# Reading a minibinder interface on the CpaE surface

The surface covered here is a mostly greasy patch with a charged rim. Strands and loops of the target form a shallow pocket lined with phenylalanine, valine and leucine. A helix beside it offers a tryptophan and an alanine, and a flanking loop adds an exposed methionine. Acidic and basic side chains sit around the edge, and some backbone groups remain free for hydrogen bonds.

The target is pilus assembly protein CpaE from Actinomycetota, and the sequence shown may be only one of its domains. The binder is an 87-residue minibinder that docks mainly through its third helix, with help from its second. Nothing here has been measured at the bench: the structures are predicted, and each effect is called from how a structure prediction model rates the interface.

Target sequence: MLSTDLARRLLAAGLNWSPMPGDRFVVDRPGLAEEVFYLADMTVEVHEFVGGSVIGFNGVAEWALDSVALEETVWLPREDQLRAVLGHDFVGLGRTEEGYAVVALVGGTPTTLVHRDAEEAYGLAVLEVLRSRI

Starting binder: SSIADKVRRDYADIRQELLERGRREGFREAFPELAQMIKVRSARVRADMERRIAEEGPSEEEAEAIRALSFALHFRLKMELQALASQ

In the starting model, the binder's Phe75 fills the pocket formed by the target's Phe25, Val27, Leu32, Phe37 and Val68. Along the same helix, Phe71 covers Arg29, Leu32, Ser67 and Val68, while Arg76 pairs with Glu35. Lys78 pairs with Asp66 and reaches Trp63, Ala64 and Ser67. Gln82 bonds through its side chain to the backbone of Tyr38 and Ala40. From helix 2, Phe31 lies against Met42 and Trp63. Each mutant below is compared with the incumbent, the best design up to that point.

## 1. A68G + A72M + F75M

All three changes lie on helix 3. In the incumbent, Ala68 sits against the target's Pro30, Ala72 against Leu32, and Phe75 in the pocket of Phe25, Val27, Leu32, Phe37 and Val68.

The modelled interface deteriorates badly, and the incumbent stays. The model no longer settles on a docked arrangement, so no new contacts can be read. A likely factor is the loss of the aromatic ring at 75, since flexible methionine is a poorer match for a pocket containing two phenylalanines, but the three changes are not separated.

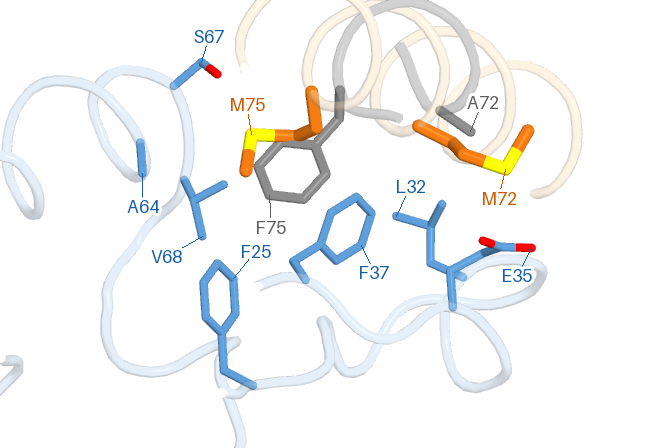
Close-up of F75M and A72M, with old side chains in gray, new ones in orange and target residues, including Phe25, Leu32, Phe37 and Val68, in blue. Here and below, any dashes link polar atoms that lie close in one sampled model; the discussion ignores those that don't recur across predictions.

## 2. F31W + A72S

Phe31, on helix 2, touches the target's Met42 and Trp63. Ala72, on helix 3, touches Leu32. One change enlarges an aromatic side chain; the other adds a small hydroxyl.

The computed interface deteriorates, though not drastically, and the incumbent is kept. Trp31 still meets Met42 and Trp63, and Ser72 still meets Leu32. The listed contacts therefore do not explain the loss, nor do they show which change is responsible.

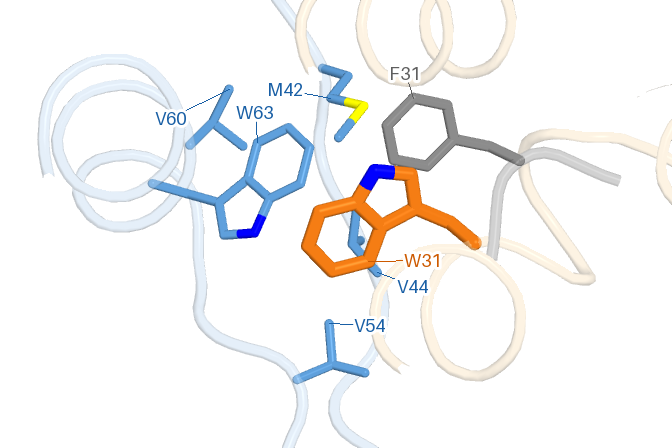
Close-up of F31W beside the target's Met42, Val44, Val60 and Trp63.

## 3. F31M + F75Y

Here Phe31, which rests against the target's Met42 and Trp63, becomes methionine. Phe75, in the pocket of Phe25, Val27, Leu32, Phe37 and Val68, becomes tyrosine.

The modelled interface collapses by a wide margin, leaving the incumbent in place. No reliable docked pose remains from which to read contacts. Tyrosine keeps the ring but adds a polar hydroxyl, which may be unwelcome in so greasy a pocket; the change at 31 could also contribute.

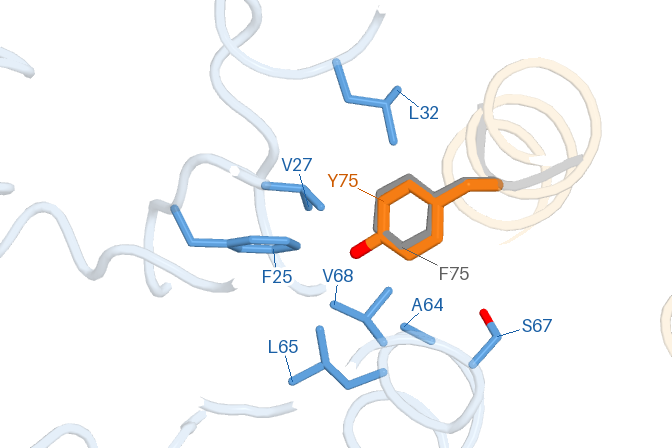
Close-up of F75Y, laid onto the earlier design's pose, near the target's Phe25, Val27, Leu32 and Val68.

## 4. A68E + F71D + A85V

These changes are spread along helix 3. Ala68 touches the target's Pro30, Phe71 covers Arg29, Leu32, Ser67 and Val68, and Ala85 touches Met42.

The predicted interface deteriorates clearly, so none of the three is carried forward. Glu68 keeps its contact with Pro30, and Asp71 forms a salt bridge with Arg29 but gives up Leu32, Ser67 and Val68. Val85 loses Met42 for a marginal contact with Val44, while the unchanged Phe31 gains Val60. One charge pair probably does not repay the broad contact of the lost phenylalanine, although the other changes may matter too.

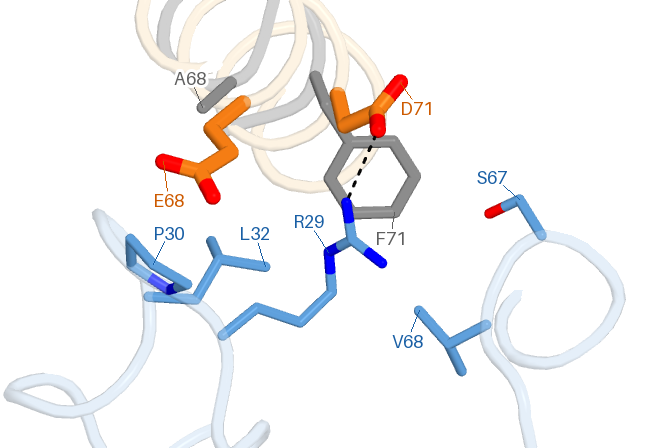
Close-up of F71D and A68E near the target's Arg29, Pro30, Leu32, Ser67 and Val68.

## 5. Q82I + A85L + S86N

This mutant alters the end of helix 3. The side chain of Gln82 hydrogen-bonds to the backbone of the target's Tyr38 and Ala40 and also touches Leu39, Ala40 and Val60. Ala85 and Ser86 both sit against Met42.

The computed interface deteriorates, and the incumbent holds. Ile82 finds new greasy neighbors in Phe57, Trp63 and Ala64 and keeps Ala40. Leu85 stays on Met42, Asn86 makes only fleeting contact with Ala40, Asp41 and Met42, and the unchanged Ala72 gains Gly31. Isoleucine's side chain cannot hydrogen-bond, so the lost links to Tyr38 and Ala40 are a plausible cost.

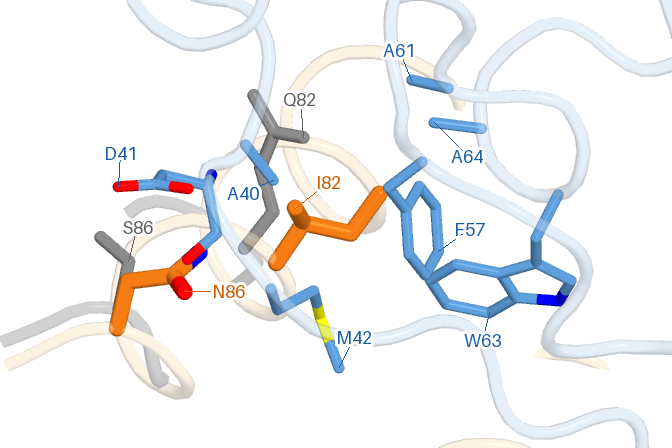
Close-up of Q82I and S86N near the target's Ala40, Met42, Phe57, Trp63 and Ala64.

## 6. F31M + F71Y + Q82H

Phe31 touches the target's Met42 and Trp63; Phe71 covers Arg29, Leu32, Ser67 and Val68. Gln82 bonds to the backbone of Tyr38 and Ala40 and lies near Leu39 and Val60.

The modelled interface again deteriorates plainly, and the incumbent remains. Met31 exchanges Trp63 for Asn58, Tyr71 keeps only Arg29 and Leu32, and His82 moves to Met42 and Phe57. The unchanged Lys78 also loses its hydrogen bonds to Trp63 and Ser67 and its contact with Ala64. The likely cause is this combined loss of polar and greasy contacts, with no way to assign it to one change.

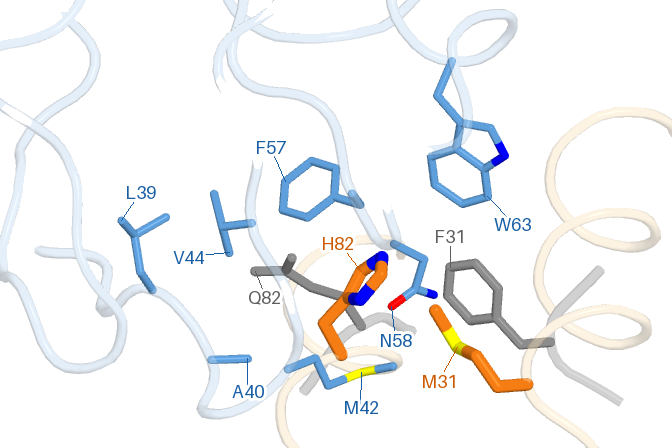
Close-up of Q82H and F31M near the target's Ala40, Met42, Phe57, Asn58 and Trp63.

## 7. F75E + K78E

Two central positions on helix 3 become acidic. Phe75 occupies the pocket of the target's Phe25, Val27, Leu32, Phe37 and Val68. Lys78 forms a salt bridge with Asp66, hydrogen-bonds to Ser67 and the backbone of Trp63, and covers Trp63 and Ala64.

The predicted interface deteriorates severely, and neither glutamate is kept. The docked pose is lost, so new contacts cannot be described. Charge offers a simple inference: Glu75 would bring a negative group to a greasy pocket, and Glu78 would face Asp66 with the same sign.

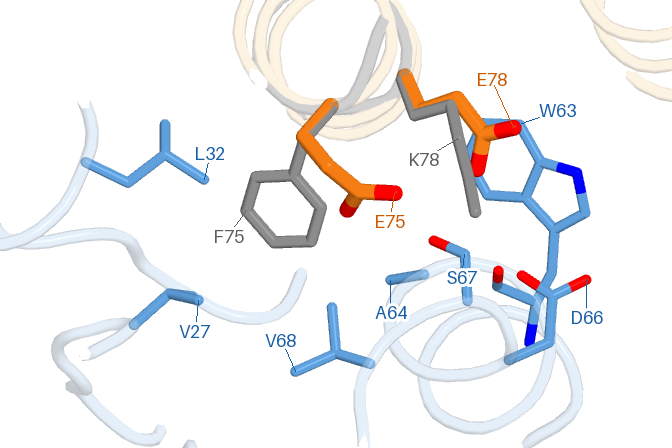
Close-up of F75E and K78E, laid onto the earlier design's pose, near the target's Val27, Leu32, Trp63, Asp66 and Val68.

## 8. R28Y + F71D + K78P

Arg28, in a binder loop, only grazes the target's Met42. Phe71 covers Arg29, Leu32, Ser67 and Val68, and Lys78 pairs with Asp66 while also engaging Trp63, Ala64 and Ser67.

The computed interface deteriorates by a large margin, and the incumbent stays. Tyr28 makes a firmer contact with Met42, Asp71 pairs with Arg29, and Pro78 retains only Trp63. Among unchanged residues, Lys39 gains Trp63, but Phe31 and Leu81 lose it and Ser86 loses Met42. Proline has no charge to offer Asp66 and tends to disrupt helices, which makes K78P a likely contributor, though not an isolated one.

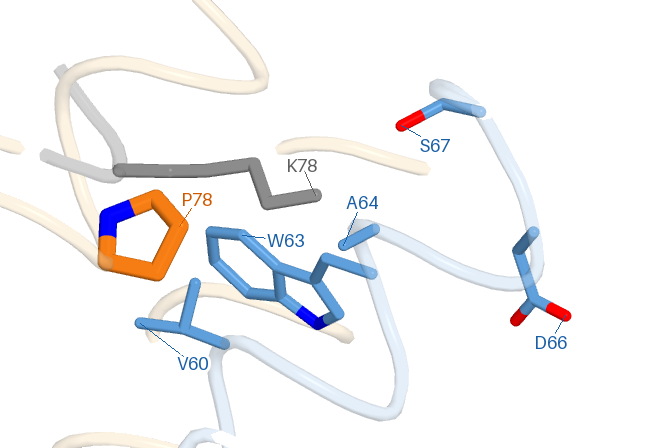
Close-up of K78P near the target's Val60, Trp63, Ala64, Asp66 and Ser67.

## 9. R76M + S86F

Arg76 forms a salt bridge with the target's Glu35, hydrogen-bonds to the backbone of Gly31, and lies along Leu32 and Phe37. Ser86 touches Met42.

The modelled interface is essentially unchanged, so the incumbent is retained. Met76 keeps Leu32 and Phe37 but loses both polar links. Phe86 keeps Met42 and adds Val60. Elsewhere, Ala72 gains Gly31, Lys78 loses Ala64 and its hydrogen bond to Ser67, and Ala85 loses Met42. The added aromatic contact may offset the missing charge pair, but the paired changes cannot prove it.

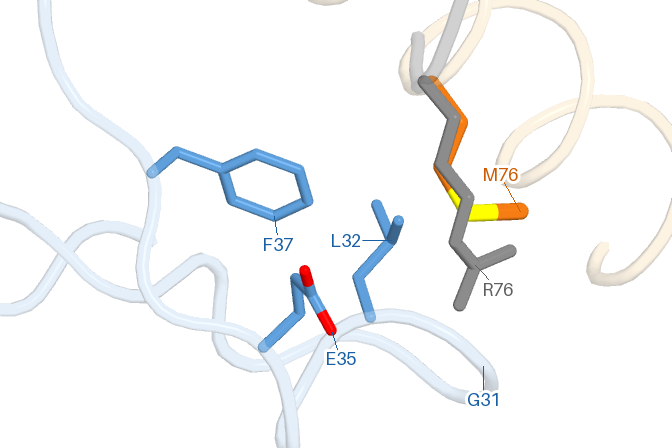
Close-up of R76M near the target's Gly31, Leu32, Glu35 and Phe37.

## 10. A35L + F75I + M79Y

Ala35, on helix 2, sits against the target's Trp63. On helix 3, Phe75 fills the pocket of Phe25, Val27, Leu32, Phe37 and Val68, and Met79 touches Phe37 and Ala64.

The predicted interface deteriorates sharply, and the incumbent is unchanged. The model offers no dependable docking from which to read the new side chains. Isoleucine is greasy but smaller than phenylalanine and has no ring, so it may fill the pocket poorly; the two larger residues at 35 and 79 may add to the trouble.

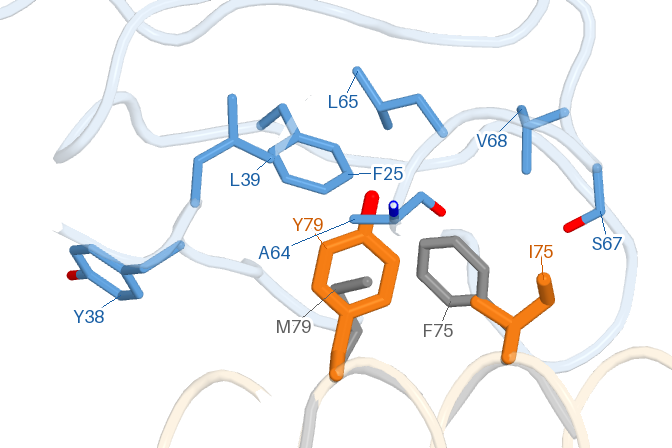
Close-up of F75I and M79Y, laid onto the earlier design's pose, near the target's Phe25, Tyr38, Ala64 and Val68.

## 11. A72K + S86Y

Ala72 is a small residue against the target's Leu32, and Ser86 touches Met42. Both are replaced by much larger side chains.

The computed interface deteriorates strongly, so neither change enters the incumbent. Lys72 reaches Gly31 and Leu32, and Tyr86 touches Ala40 and Met42. The backbone of Lys78 gains a hydrogen bond to Trp63, but that residue loses Ala64, and Ala85 loses Met42. The extra contacts evidently do not translate into a better prediction; a long, charged chain beside Leu32 is one plausible cost.

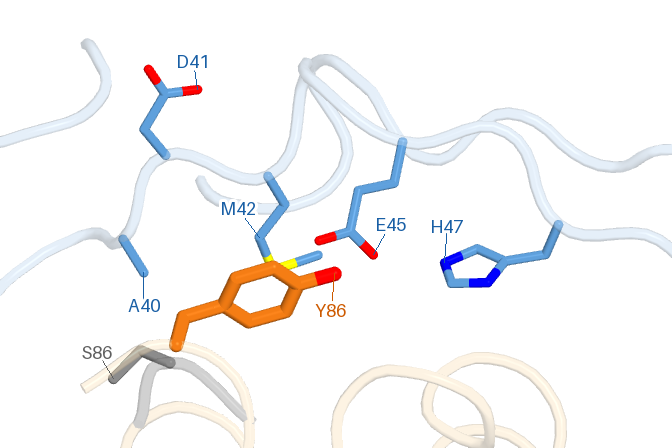
Close-up of S86Y, with the old binder laid onto the new pose, near the target's Ala40, Asp41, Met42, Glu45 and His47.

## 12. Y11F + S86A

Tyr11, on helix 1, has no steady contact with the target. Ser86, near the end of helix 3, touches Met42. Each change removes a hydroxyl.

The modelled interface improves clearly, and this mutant becomes the incumbent, carrying both changes forward. Phe11 still makes no steady target contact, Ala86 stays against Met42, and the unchanged Phe31 gains Val44. A small nonpolar residue plausibly suits the methionine better than serine does, but the contribution of Y11F remains unknown.

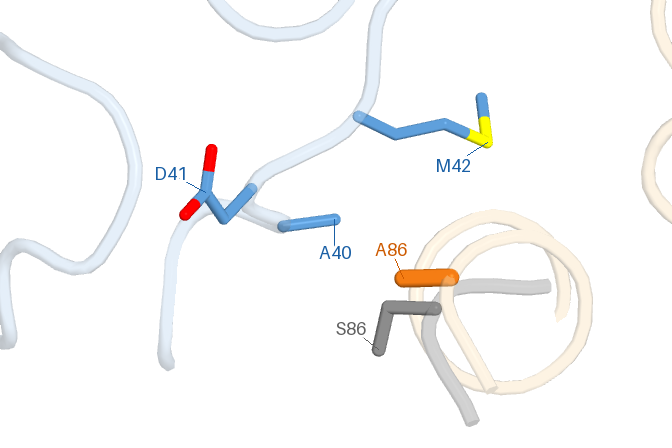
Close-up of S86A near the target's Ala40, Asp41 and Met42.

## 13. F71Q + Q82V + A86H

Starting from the updated incumbent, this mutant changes Phe71, which covers the target's Arg29, Leu32, Ser67 and Val68. It also changes Gln82, bonded to the backbone of Tyr38 and Ala40 and close to Leu39 and Trp63, and Ala86, which touches Met42.

The predicted interface deteriorates heavily, and the incumbent survives intact. With docking no longer settled, the new contacts are unknown. The polarity pattern is reversed at two sites: glutamine replaces a greasy ring at 71, and valine removes hydrogen-bonding ability at 82. Either could hurt, as could histidine at 86.

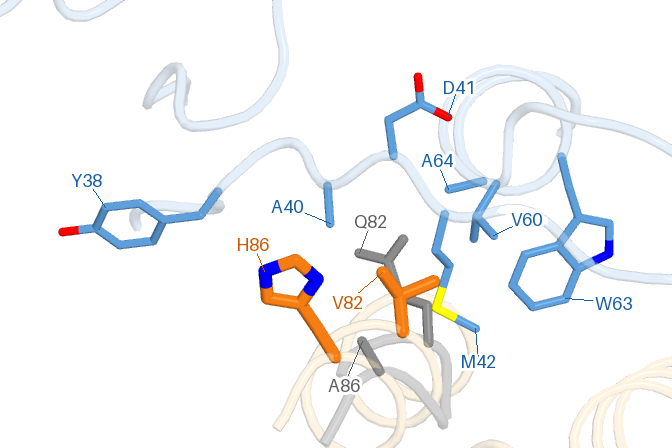
Close-up of Q82V and A86H near the target's Tyr38, Ala40, Met42, Val60 and Trp63.

## 14. A68I + F75Y + A85V

Ala68 touches the target's Pro30, and Ala85 touches Met42. Between them, Phe75 fills the pocket of Phe25, Val27, Leu32, Phe37 and Val68.

The computed interface suffers a large deterioration, and all three changes are dropped. Again, no trustworthy pose shows where the new side chains go. F75Y has now met the same fate with different partners, which strengthens the suspicion that the pocket disfavors a hydroxyl, without isolating that change.

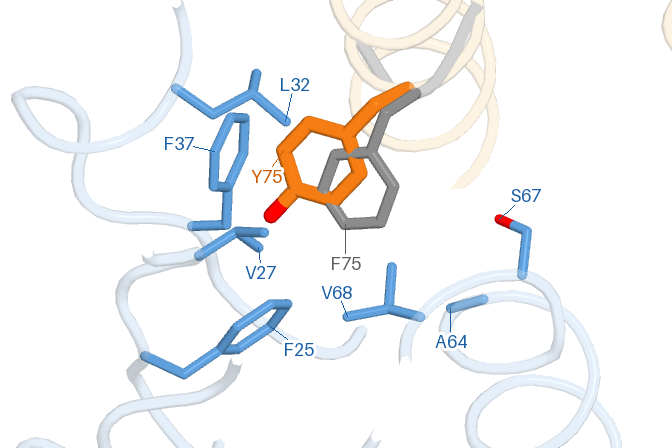
Close-up of F75Y, laid onto the earlier design's pose, near the target's Phe25, Val27, Leu32, Phe37 and Val68.

## 15. Q36E + V40T + A43D

All three positions are on helix 2, and none has a steady contact with the target. The changes introduce two acids and replace a greasy valine with threonine.

The modelled interface improves clearly, and the mutant becomes the new incumbent with Glu36, Thr40 and Asp43 in place. None of the new residues makes a steady target contact either. The contacts therefore do not explain the gain, and the three changes cannot be ranked against one another.

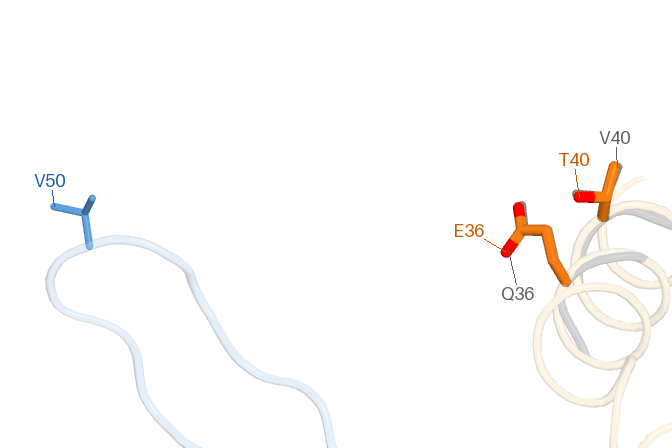
Close-up of Q36E and V40T near the target's Val50.

## 16. A72F + Q82F

Ala72 sits against the target's Leu32. Gln82 bonds to the backbone of Tyr38 and Ala40 and touches Leu39 and Ala40. Both become phenylalanine.

The predicted interface deteriorates greatly, so the incumbent keeps Ala72 and Gln82. No secure docked pose is available. Phenylalanine's side chain cannot replace the hydrogen bonds of Gln82, and its bulk at 72 may also be hard to fit; the test does not divide the blame.

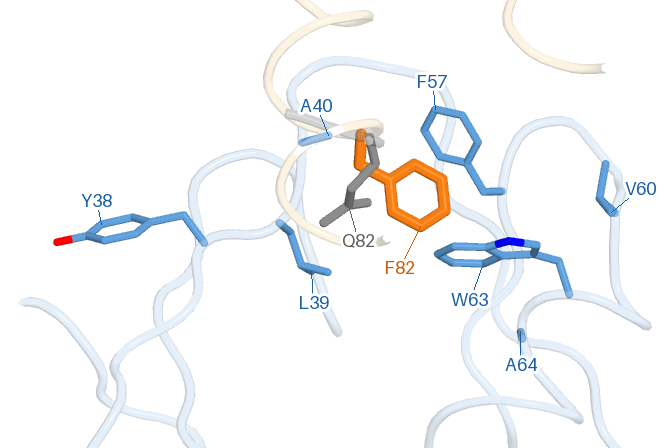
Close-up of Q82F near the target's Tyr38, Leu39, Ala40, Phe57 and Trp63.

## 17. F75L + M79A

Phe75 occupies the pocket of the target's Phe25, Val27, Leu32, Phe37 and Val68. Its neighbor Met79 touches Phe37 and Ala64. Both side chains become smaller.

The computed interface deteriorates drastically, and the incumbent stands. The model finds no settled docking, so replacement contacts cannot be given. Less greasy volume against the pocket and Ala64 is the likely problem, shared in unknown proportion between the two positions.

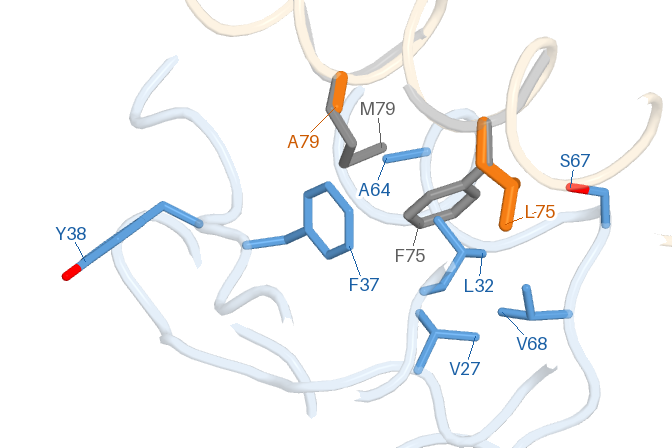
Close-up of F75L and M79A, laid onto the earlier design's pose, near the target's Val27, Leu32, Phe37, Ala64 and Val68.

## The final design

The overall best is the incumbent carrying Y11F + Q36E + V40T + A43D + S86A. Its modelled interface is far better than that of the start, and its predicted pose is confident.

Final binder: SSIADKVRRDFADIRQELLERGRREGFREAFPELAEMIKTRSDRVRADMERRIAEEGPSEEEAEAIRALSFALHFRLKMELQALAAQ

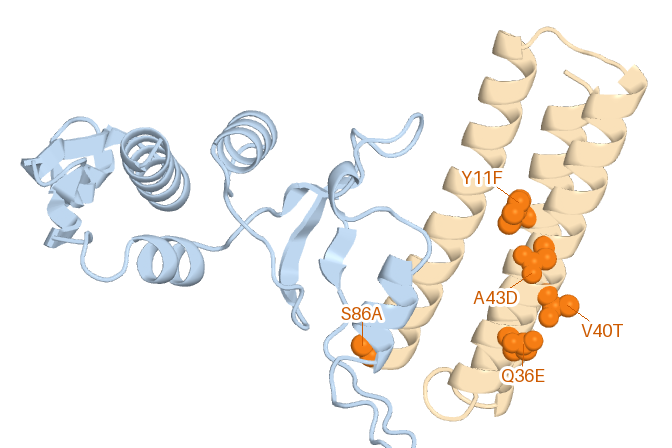
The whole final complex, with the target in pale blue, the binder in pale orange and the side chains that differ from the start as orange spheres.

## What this target wants from a binder

The predictions favor a phenylalanine at binder position 75, set into the target's pocket of Phe25, Val27, Leu32, Phe37 and Val68. Methionine, leucine, isoleucine, tyrosine and glutamate all accompany large losses there, though always alongside other changes. Phenylalanine also looks best at 71, where tyrosine, aspartate and glutamine appear only in losing mutants, and at 31, where tryptophan and methionine do.

Around this greasy core, the predictions favor a positive side chain at 78, opposite Asp66, and glutamine at 82, which can bond to the backbone of Tyr38 and Ala40. Acid or proline at 78 is best avoided, as are greasy residues or histidine at 82. Arg76 is less certain: methionine there came out even, but only together with S86F.

Small residues appear safest at 68 and 72, beside Pro30 and Leu32, although glycine at 68 and serine at 72 also sit in losing combinations. Alanine is the favored choice at 86, against Met42. Finally, positions away from the target deserve attention: the changes at 36, 40 and 43 improve the prediction together, for reasons the contacts leave open.